The target was a bacterial DUF488 domain-containing protein, with the sequence: MNLYTIGFTKKTAEDFFEALKKNGVKKIIDIRLNNKSQLAGFTKIPDFEYFLKLIGVEYEYYPEFAPDKKLLEDYRKKIINWNEYEKRYIELLNEREILNKVKNINFADCCLLCSEAEPDKCHRRLLAEYIAKKLERVNIIHIK

The starting binder was a nanobody, numbered sequentially along its chain: EVQLVESGGGLVQAGGSLRLSCVASGITLRKHMIAWYRQPPGNERDWVATIVMEFTRYADSVKGRFTVSRDNAKNTLYLQMNSLEPEDTATYYCWDGDNEIWGQGTLVTVSS

The predicted pose of the binder on its target:
């Protein structure tokens, strides 16, 4: 099955929605800590969910897949580097017992959403890899 | 630099009509999610309408009276306001959701 990821930074709204359509994405899985802030841009609820519905894309919000506030702040303030962030994020997934949820979600043609332009230093990549390790036959596609 | 410049505001009698314009530079409006907001005197900014691609969404308070349109050749967003009421009195702003940038606003005053 295909599991997509996407970030909205450095994309226009048109390019973002067209990319979802072209890849056949059926559902956005929003893994951000906050989906209502001004920093969400065109991905701010409720407009985002409304327009996704018009192009046939479902929306679900999973804040339990987000890093916690402390982890994000420590990384943004450069108190920790990416290697430390990655380690703590994986620890958070284990502490939250996310495996049970991962096994009960159909990720086929779903797209993990966060803000960062590139997946390299984003929890969407870490979560996608975590899912692919726990489920069989997952093909990760990072929409660029 | 991204800039949004609103115009077309003024004084109008209740029941009247106005068309506001938002001219953009530094972006291609068609590619962005663009919205109209308004700020009544002494109040918070209220969402009015949003356009992205060919899709629009309106606040319930303006549905059926206001229409958003876009002229891509002029890179201009319009807000056609009909059947204006005194409660529509506000400074109207356009907002680029992609860059989170506001215009300077245009004042609409609806007299009874």
């Amino acid at each position: 099955m295909n599991l997509y990821t996407i970030g909205f930074t450095k994309k226009t709204a048109e390019d973002f929605f067209e990319a979802l359509k072209k890849n056949g994405v059926k559902k956005i899985i929003d893994i951000r800590l906050n989906n209502k802030s001004q920093l969400a841009g065109f991905t701010k609820i409720p407009d985002f969910e409304y327009f996704l519905k018009l192009i046939g894309v479902e929306y679900e919000y999973y804040p339990e897949f987000a890093p916690d506030k402390k982890l994000l702040e420590d990384y943004r303030k450069k108190i920790i580097n990416w290697n430390e962030y990655e380690k703590r994020y994986i620890e958070l997934l284990n502490e939250r017992e996310i495996l049970n949820k991962v096994k009960n979600i159909n990720f086929a043609d779903c797209c993990l959403l966060c803000s960062e332009a590139e997946p390299d230093k984003c929890h969407r990549r870490l979560l996608a890899e975590y899912i692919a390790k726990k489920l069989e036959r997952v093909n990760i596609i990072h929409i660029k | 630099e991204v800039q949004l410049v609103e115009s077309g505001g003024g004084l109008v009698q209740a029941g009247g009509s106005l068309r506001l314009s938002c001219v953009a530079s530094g972006i291609t409006l068609r590619k962005h999610m663009i919205a109209w907001y308004r700020q009544p005197p002494g109040n918070e900014r209220d969402w009015v309408a949003t356009i992205v691609m060919e899709f629009t969404r309106y606040a319930d308070s303006v549905k059926g009276r206001f229409t958003v349109s876009r002229d891509n050749a002029k890179n201009t967003l319009y807000l056609q306001m009909n059947s204006l009421e005194p409660e529509d009195t506000a400074t109207y702003y356009c907002w680029d959701g992609d860059n989170e940038i506001w215009g300077q606003g245009t004042l609409v005053t609806v007299s009874s």

Structures and outcomes alike were computed rather than measured, with each effect inferred by comparing predicted complexes.

The first candidate, M53Y, was predicted to be a large step back from the starting design. In the binder's CDR2, Met53 had rested against Glu14, Phe17 and Glu18 on a target helix. With tyrosine there, no reliable complex emerged. Methionine can bend to follow a helix surface, and a broad, rigid ring may have been unable to do the same.

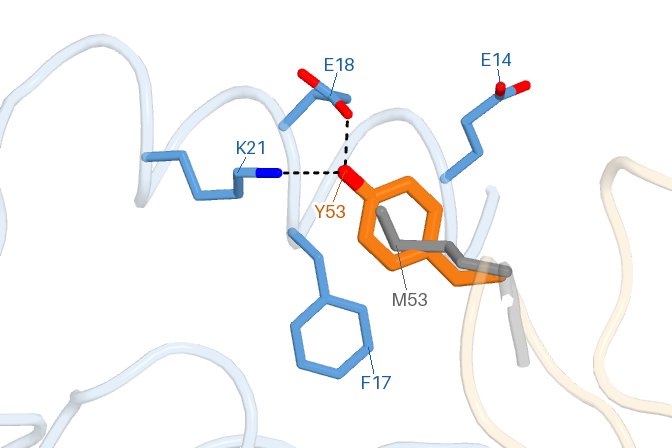
M53Y beside the target's Glu14, Phe17 and Glu18, with the old side chain in gray, the new one in orange and target residues in blue. Dashes in these pictures mark polar contacts in a single prediction; only those that persist from model to model count as bonds in the text.

Introducing R57K and G97S together gave essentially no shift in predicted binding. In CDR2, Lys57 kept arginine's salt bridge to the target's Asp47 and its packing against Tyr50 and Phe51. In CDR3, Ser97 leaned on the target's Phe42 but lacked the backbone hydrogen bond that glycine had made to it, and the binder's Thr50 stopped packing against Asp47. Lysine seemed a workable substitute, although the two swaps could have offset each other. The starting design remained the running best.

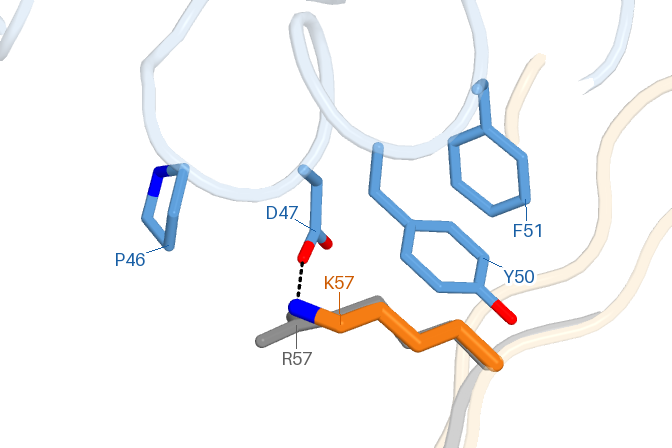
R57K with the target's Pro46, Asp47, Tyr50 and Phe51.

Taken on its own, R57L appeared to disfavor binding strongly in the prediction. The binder's Arg57 had done two jobs, pairing its charge with the target's Asp47 while lying against Tyr50 and Phe51. Leucine offered a hydrophobic surface but no charge, and this candidate could not be placed with confidence. The missing salt bridge was a plausible cause.

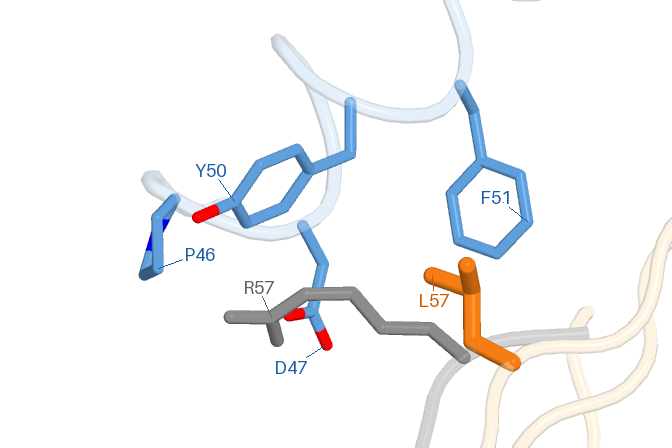
R57L near the target's Asp47, Tyr50 and Phe51.

For the K31Y variant, predicted affinity declined steeply. Lys31, in the binder's CDR1, had packed against the target's Thr12 and Glu14, while its backbone hydrogen-bonded to Thr12 and to the backbone of Ala13 and Glu14. Tyrosine yielded no dependable pose. It could in principle make the same backbone bonds, so the ring may have disturbed that close approach, or the positive charge near Glu14 may have been missed.

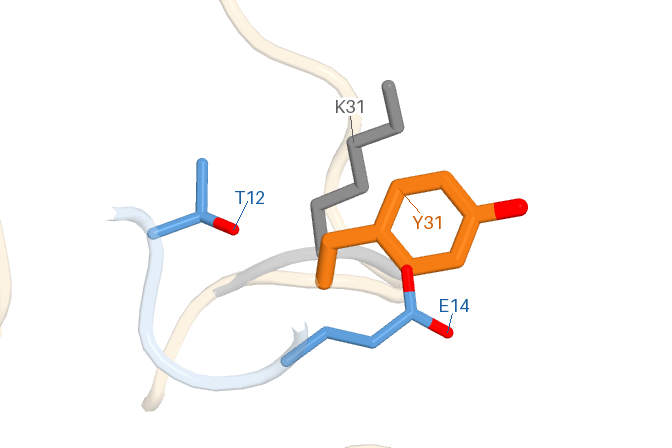
K31Y laid onto the earlier design's pose, next to the target's Thr12 and Glu14.

The candidate carrying R57I was a large predicted regression from the running best, and its position on the target was uncertain. Like leucine, isoleucine was shorter than arginine and could not form the salt bridge to the target's Asp47. Hydrophobic character alone was apparently not enough, even beside the rings of Tyr50 and Phe51.

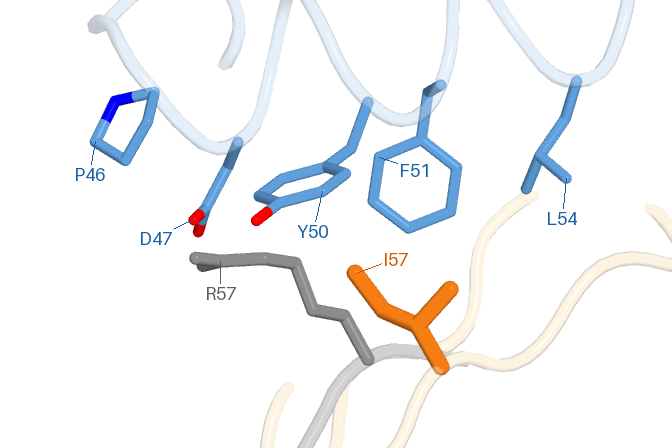
R57I among the target's Asp47, Tyr50, Phe51 and Leu54.

Introducing G97W brought a sharp decline in predicted binding. The binder's Gly97 had made a backbone-to-backbone hydrogen bond with Phe42, in a target loop. Tryptophan instead pressed against Gly41, Phe42 and Lys44, but that bond was gone, and the binder's Glu100 lost its packing against the target's Leu39. Touching more residues did not make a better interface, perhaps because the bulky ring nudged CDR3 out of place.

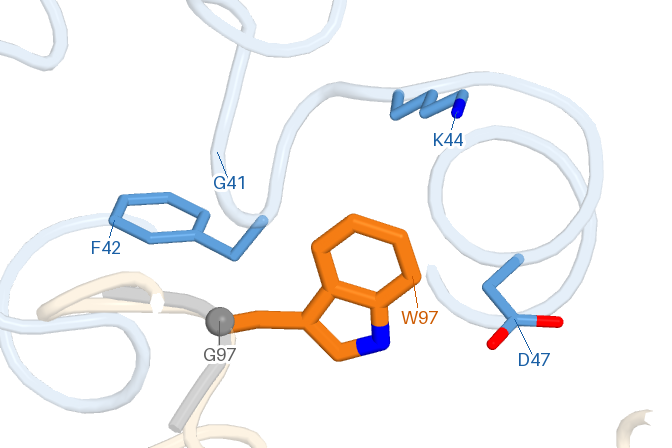
G97W with the target's Gly41, Phe42, Lys44 and Asp47.

By itself, R57Y appeared to weigh heavily against binding, and the prediction settled on no convincing arrangement. A tyrosine might have been expected to suit the target's aromatic Tyr50 and Phe51, and its hydroxyl can hydrogen-bond to a carboxylate. Neither possibility seemed to replace arginine's charge pairing with Asp47.

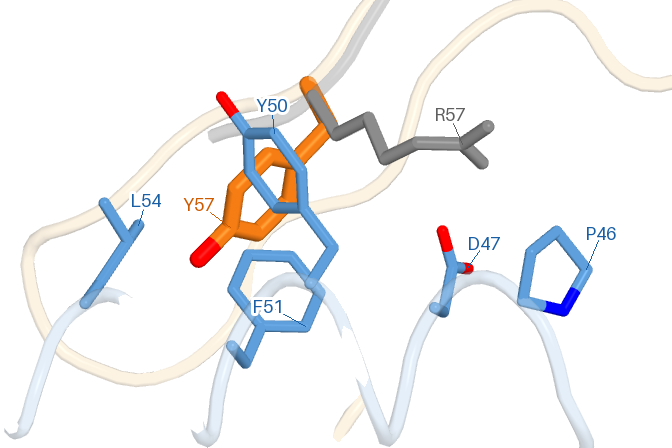
R57Y laid onto the earlier design's pose, near the target's Asp47, Tyr50 and Phe51.

With R57S, modelled affinity fell a long way, again without a trustworthy pose. Serine had neither the charge to pair with the target's Asp47 nor the length to cover Tyr50 and Phe51. Small polar, aliphatic and aromatic residues had now all fared badly at binder position 57, while lysine had been tolerated. This pointed to a need for a long, positively charged side chain.

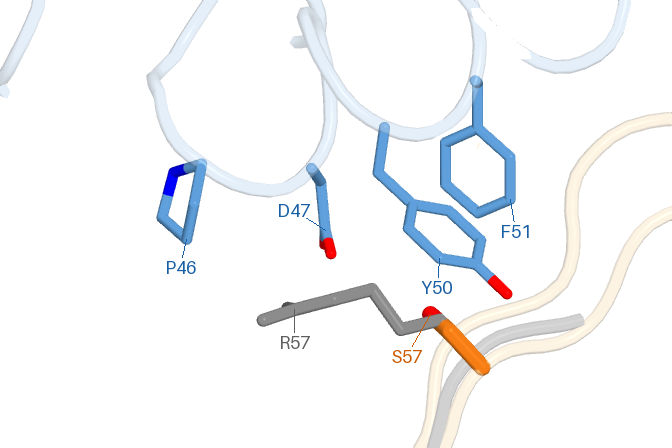
R57S laid onto the earlier design's pose, facing the target's Asp47, Tyr50 and Phe51.

The candidate with G97Q was a predicted improvement on the running best. Glycine's backbone bond to the target's Phe42 gave way to a hydrogen bond from the glutamine side chain to the backbone of Gly41, along with packing against Gly41 and Phe42. Glutamine was longer than serine and slimmer than tryptophan, which may have let it reach this loop without crowding it. The swap was carried forward in the new running best.

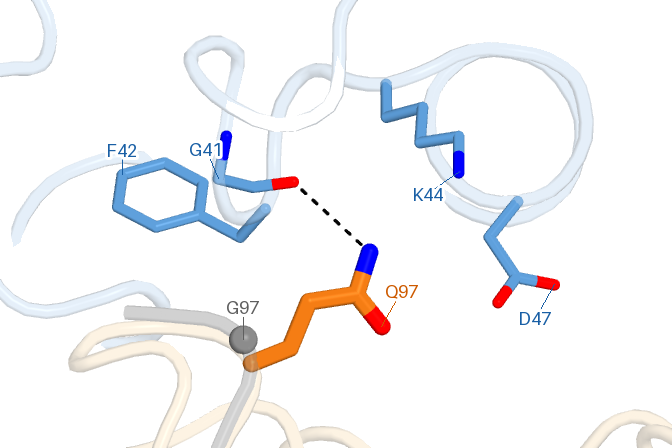
G97Q with the target's Gly41, Phe42, Lys44 and Asp47.

Introducing V52I produced a large drop in predicted binding. Val52, in the binder's CDR2, had sat against Phe17 and Phe51, aromatic residues from two target helices. Isoleucine kept the contact with Phe51 but exchanged Phe17 for Ala13 and Glu14. That a single extra carbon cost so much suggested a tight space that valine already filled.

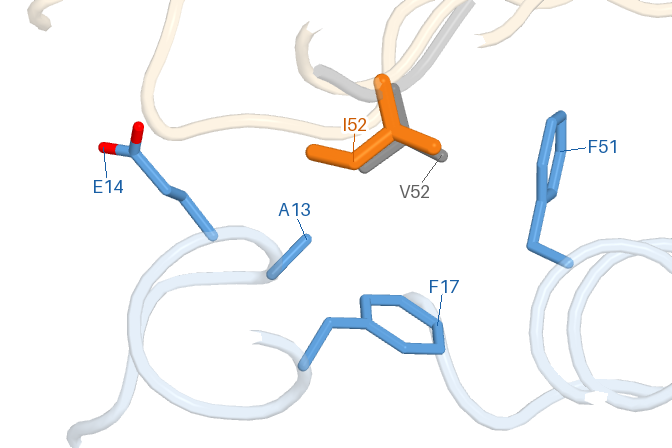
V52I among the target's Ala13, Glu14, Phe17 and Phe51.

Tried as a single swap on the design containing Gln97, R57L appeared to disfavor predicted binding strongly. In this background, the binder's Arg57 had packed against the target's Pro46 as well as Tyr50 and Phe51, and had still paired with Asp47. Leucine once more left the placement unresolved, so the gain in CDR3 did not seem to make that charge dispensable.

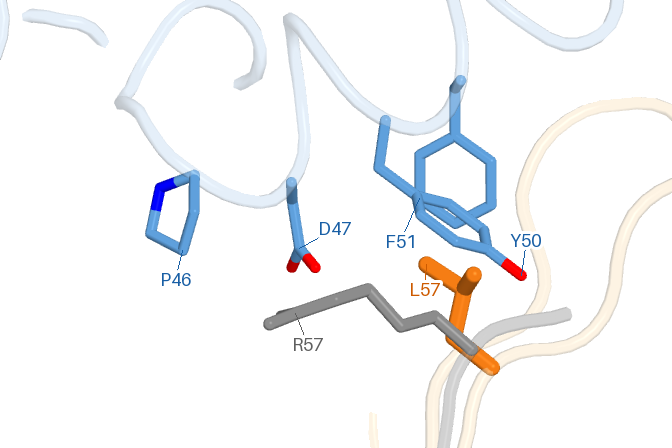
R57L laid onto the earlier design's pose, near the target's Pro46, Asp47, Tyr50 and Phe51.

For the D98Y variant, computed affinity declined severely, and no credible complex was found. Asp98, in the binder's CDR3, had nestled against the target's Thr12, Ala13 and Phe42 and hydrogen-bonded to the backbone of Ala13. A short carboxylate suits the exposed backbone amides near the start of a helix. Tyrosine probably gave up that interaction while demanding much more room.

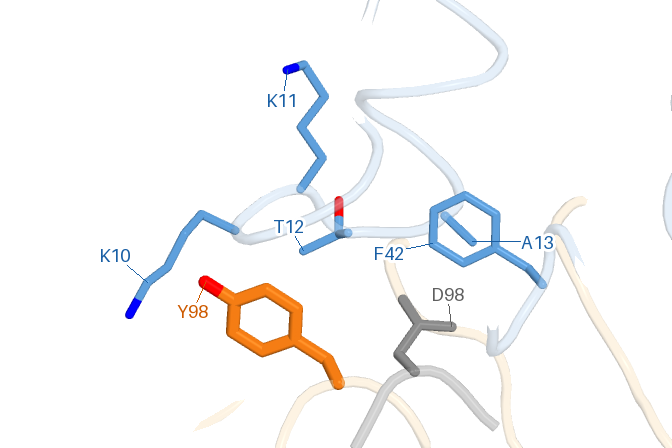
D98Y beside the target's Thr12, Ala13 and Phe42.

The candidate bearing V52Y was a major predicted regression from the running best. Valine's contacts with the target's Phe17 and Phe51 were replaced by no arrangement that could be trusted. Together with the isoleucine result, this suggested that binder position 52 was limited by space, however attractive another ring among the aromatics might have looked.

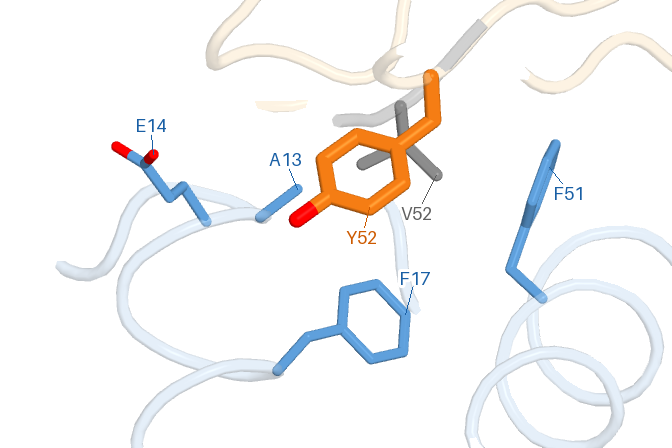
V52Y with the target's Ala13, Glu14, Phe17 and Phe51.

Introducing F55Y gave an improvement in predicted binding. At this CDR2 position, phenylalanine and tyrosine both lay against Phe51, Leu54 and Ile55, a hydrophobic patch on a target helix. The ring preserved that packing, but the contacts did not explain what the hydroxyl added. Tyr55 joined Gln97 in the running best.

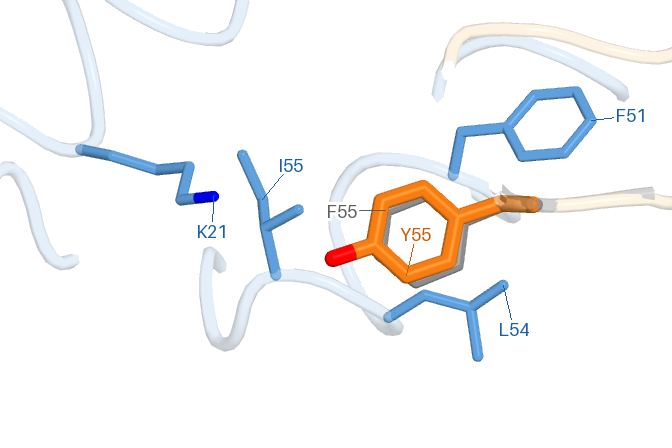
F55Y with the target's Lys21, Phe51, Leu54 and Ile55.

Taken together, T50V and E100D appeared to disfavor binding strongly in the prediction. The binder's Thr50, in CDR2, had hydrogen-bonded to the target's Asp47 and packed against Asp47 and Phe51. Valine, similar in shape but without the hydroxyl, kept only Phe51. In CDR3, Glu100 had hydrogen-bonded to the backbone of the target's Gly41, whereas the shorter aspartate merely grazed Gln38. The binder's Trp95 gained contact with Gln38, and its Arg57 lost contact with Phe51. Each swap removed a hydrogen bond, so either or both could have been responsible.

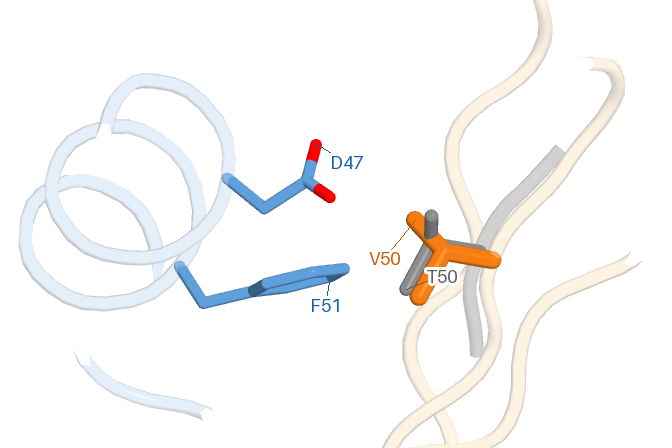
T50V beside the target's Asp47 and Phe51.

For the variant combining Q97K and E100R, predicted affinity improved. In the running best, the binder's Gln97 had by then only brushed the target's Gly41, Phe42, Lys44 and Asp47. Lysine packed against Gly41 and Phe42 and formed a salt bridge with Asp47. Arg100 traded glutamate's hydrogen bond to Gly41 for packing against Leu39. Elsewhere in the binder, Arg57 gained packing against Asp47, and Lys31 lost its backbone bond to Thr12. The new salt bridge was an appealing explanation, but neither swap was tested alone. Both were carried forward.

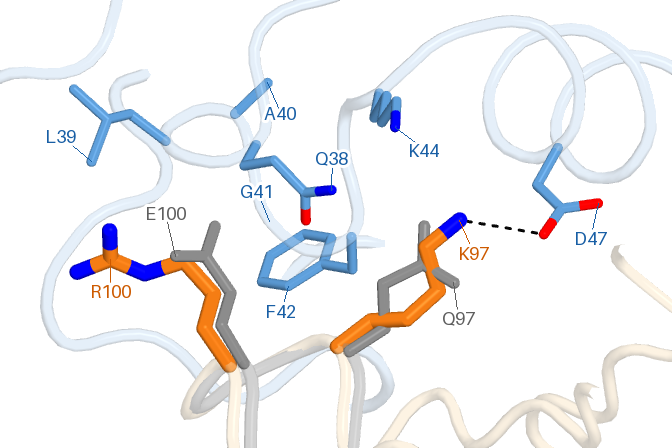
Q97K and E100R with the target's Leu39, Gly41, Phe42 and Asp47.

The candidate pairing T50V with Y55L was a large predicted regression from the running best, with no well-defined pose. Valine removed the hydroxyl that had bonded to the target's Asp47, and leucine removed the ring that had covered Phe51, Leu54 and Ile55. Both candidates containing T50V had fared badly, which cast suspicion on it, but each had carried a second swap.

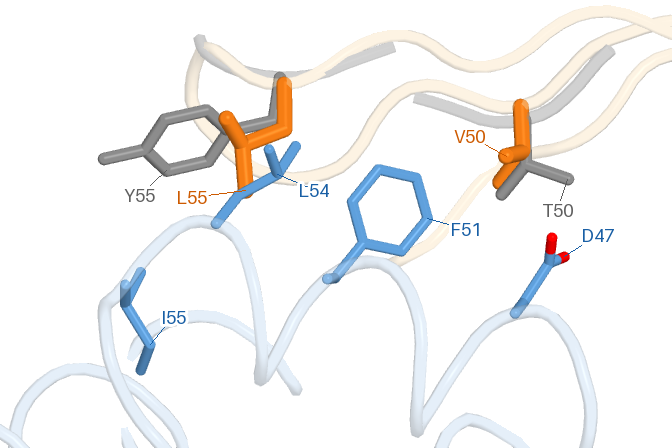
Y55L and T50V laid onto the earlier design's pose, near the target's Asp47, Phe51, Leu54 and Ile55.

The best design overall carried F55Y, G97K (reached by way of glutamine) and E100R. It had a confidently modelled interface and was predicted to bind far better than the starting nanobody. Its sequence was: EVQLVESGGGLVQAGGSLRLSCVASGITLRKHMIAWYRQPPGNERDWVATIVMEYTRYADSVKGRFTVSRDNAKNTLYLQMNSLEPEDTATYYCWDKDNRIWGQGTLVTVSS

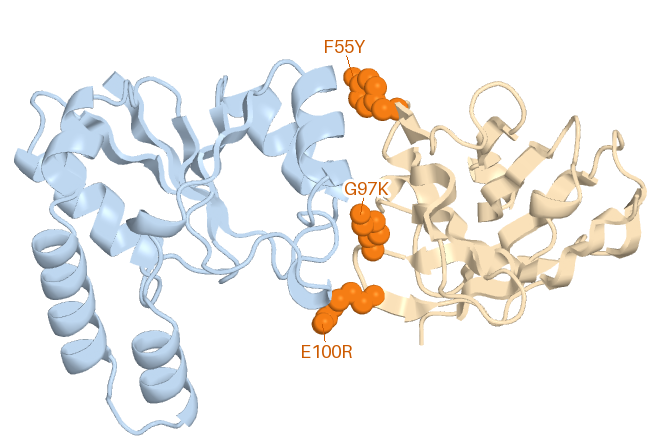
The whole final complex, with the target in pale blue, the binder in pale orange and the side chains that differ from the start as orange spheres.

The predictions favored a binder that surrounded the target's Asp47 with complementary partners: a long, positive side chain at position 57, a hydrogen-bonding threonine at 50 and, in the best design, a lysine at 97. Position 97 did best with long, flexible side chains that could lie along the target's Gly41 and Phe42. Arginine at 100, against Leu39, was favored in combination with that lysine.

The target's hydrophobic surface of Phe17, Phe42, Phe51, Leu54 and Ile55 was best served by a close fit from the binder's Met33, compact Val52, flexible Met53 and a ring at 55, preferably tyrosine. Around the target's Thr12, Ala13 and Glu14, the predictions favored keeping the binder's Lys31 and Asp98 with their hydrogen bonds. The binder's Arg30, paired with Glu14, and His32, against Thr12, also contributed contacts, though like Met33 they were never varied.

The changes to avoid, according to the predictions, were removing the charge at binder position 57, enlarging Val52 even slightly, and placing large aromatic rings at 31, 53, 97 or 98. Less certainly, they also argued against giving up the hydroxyl at 50 or the ring at 55, or shortening the side chain at 100.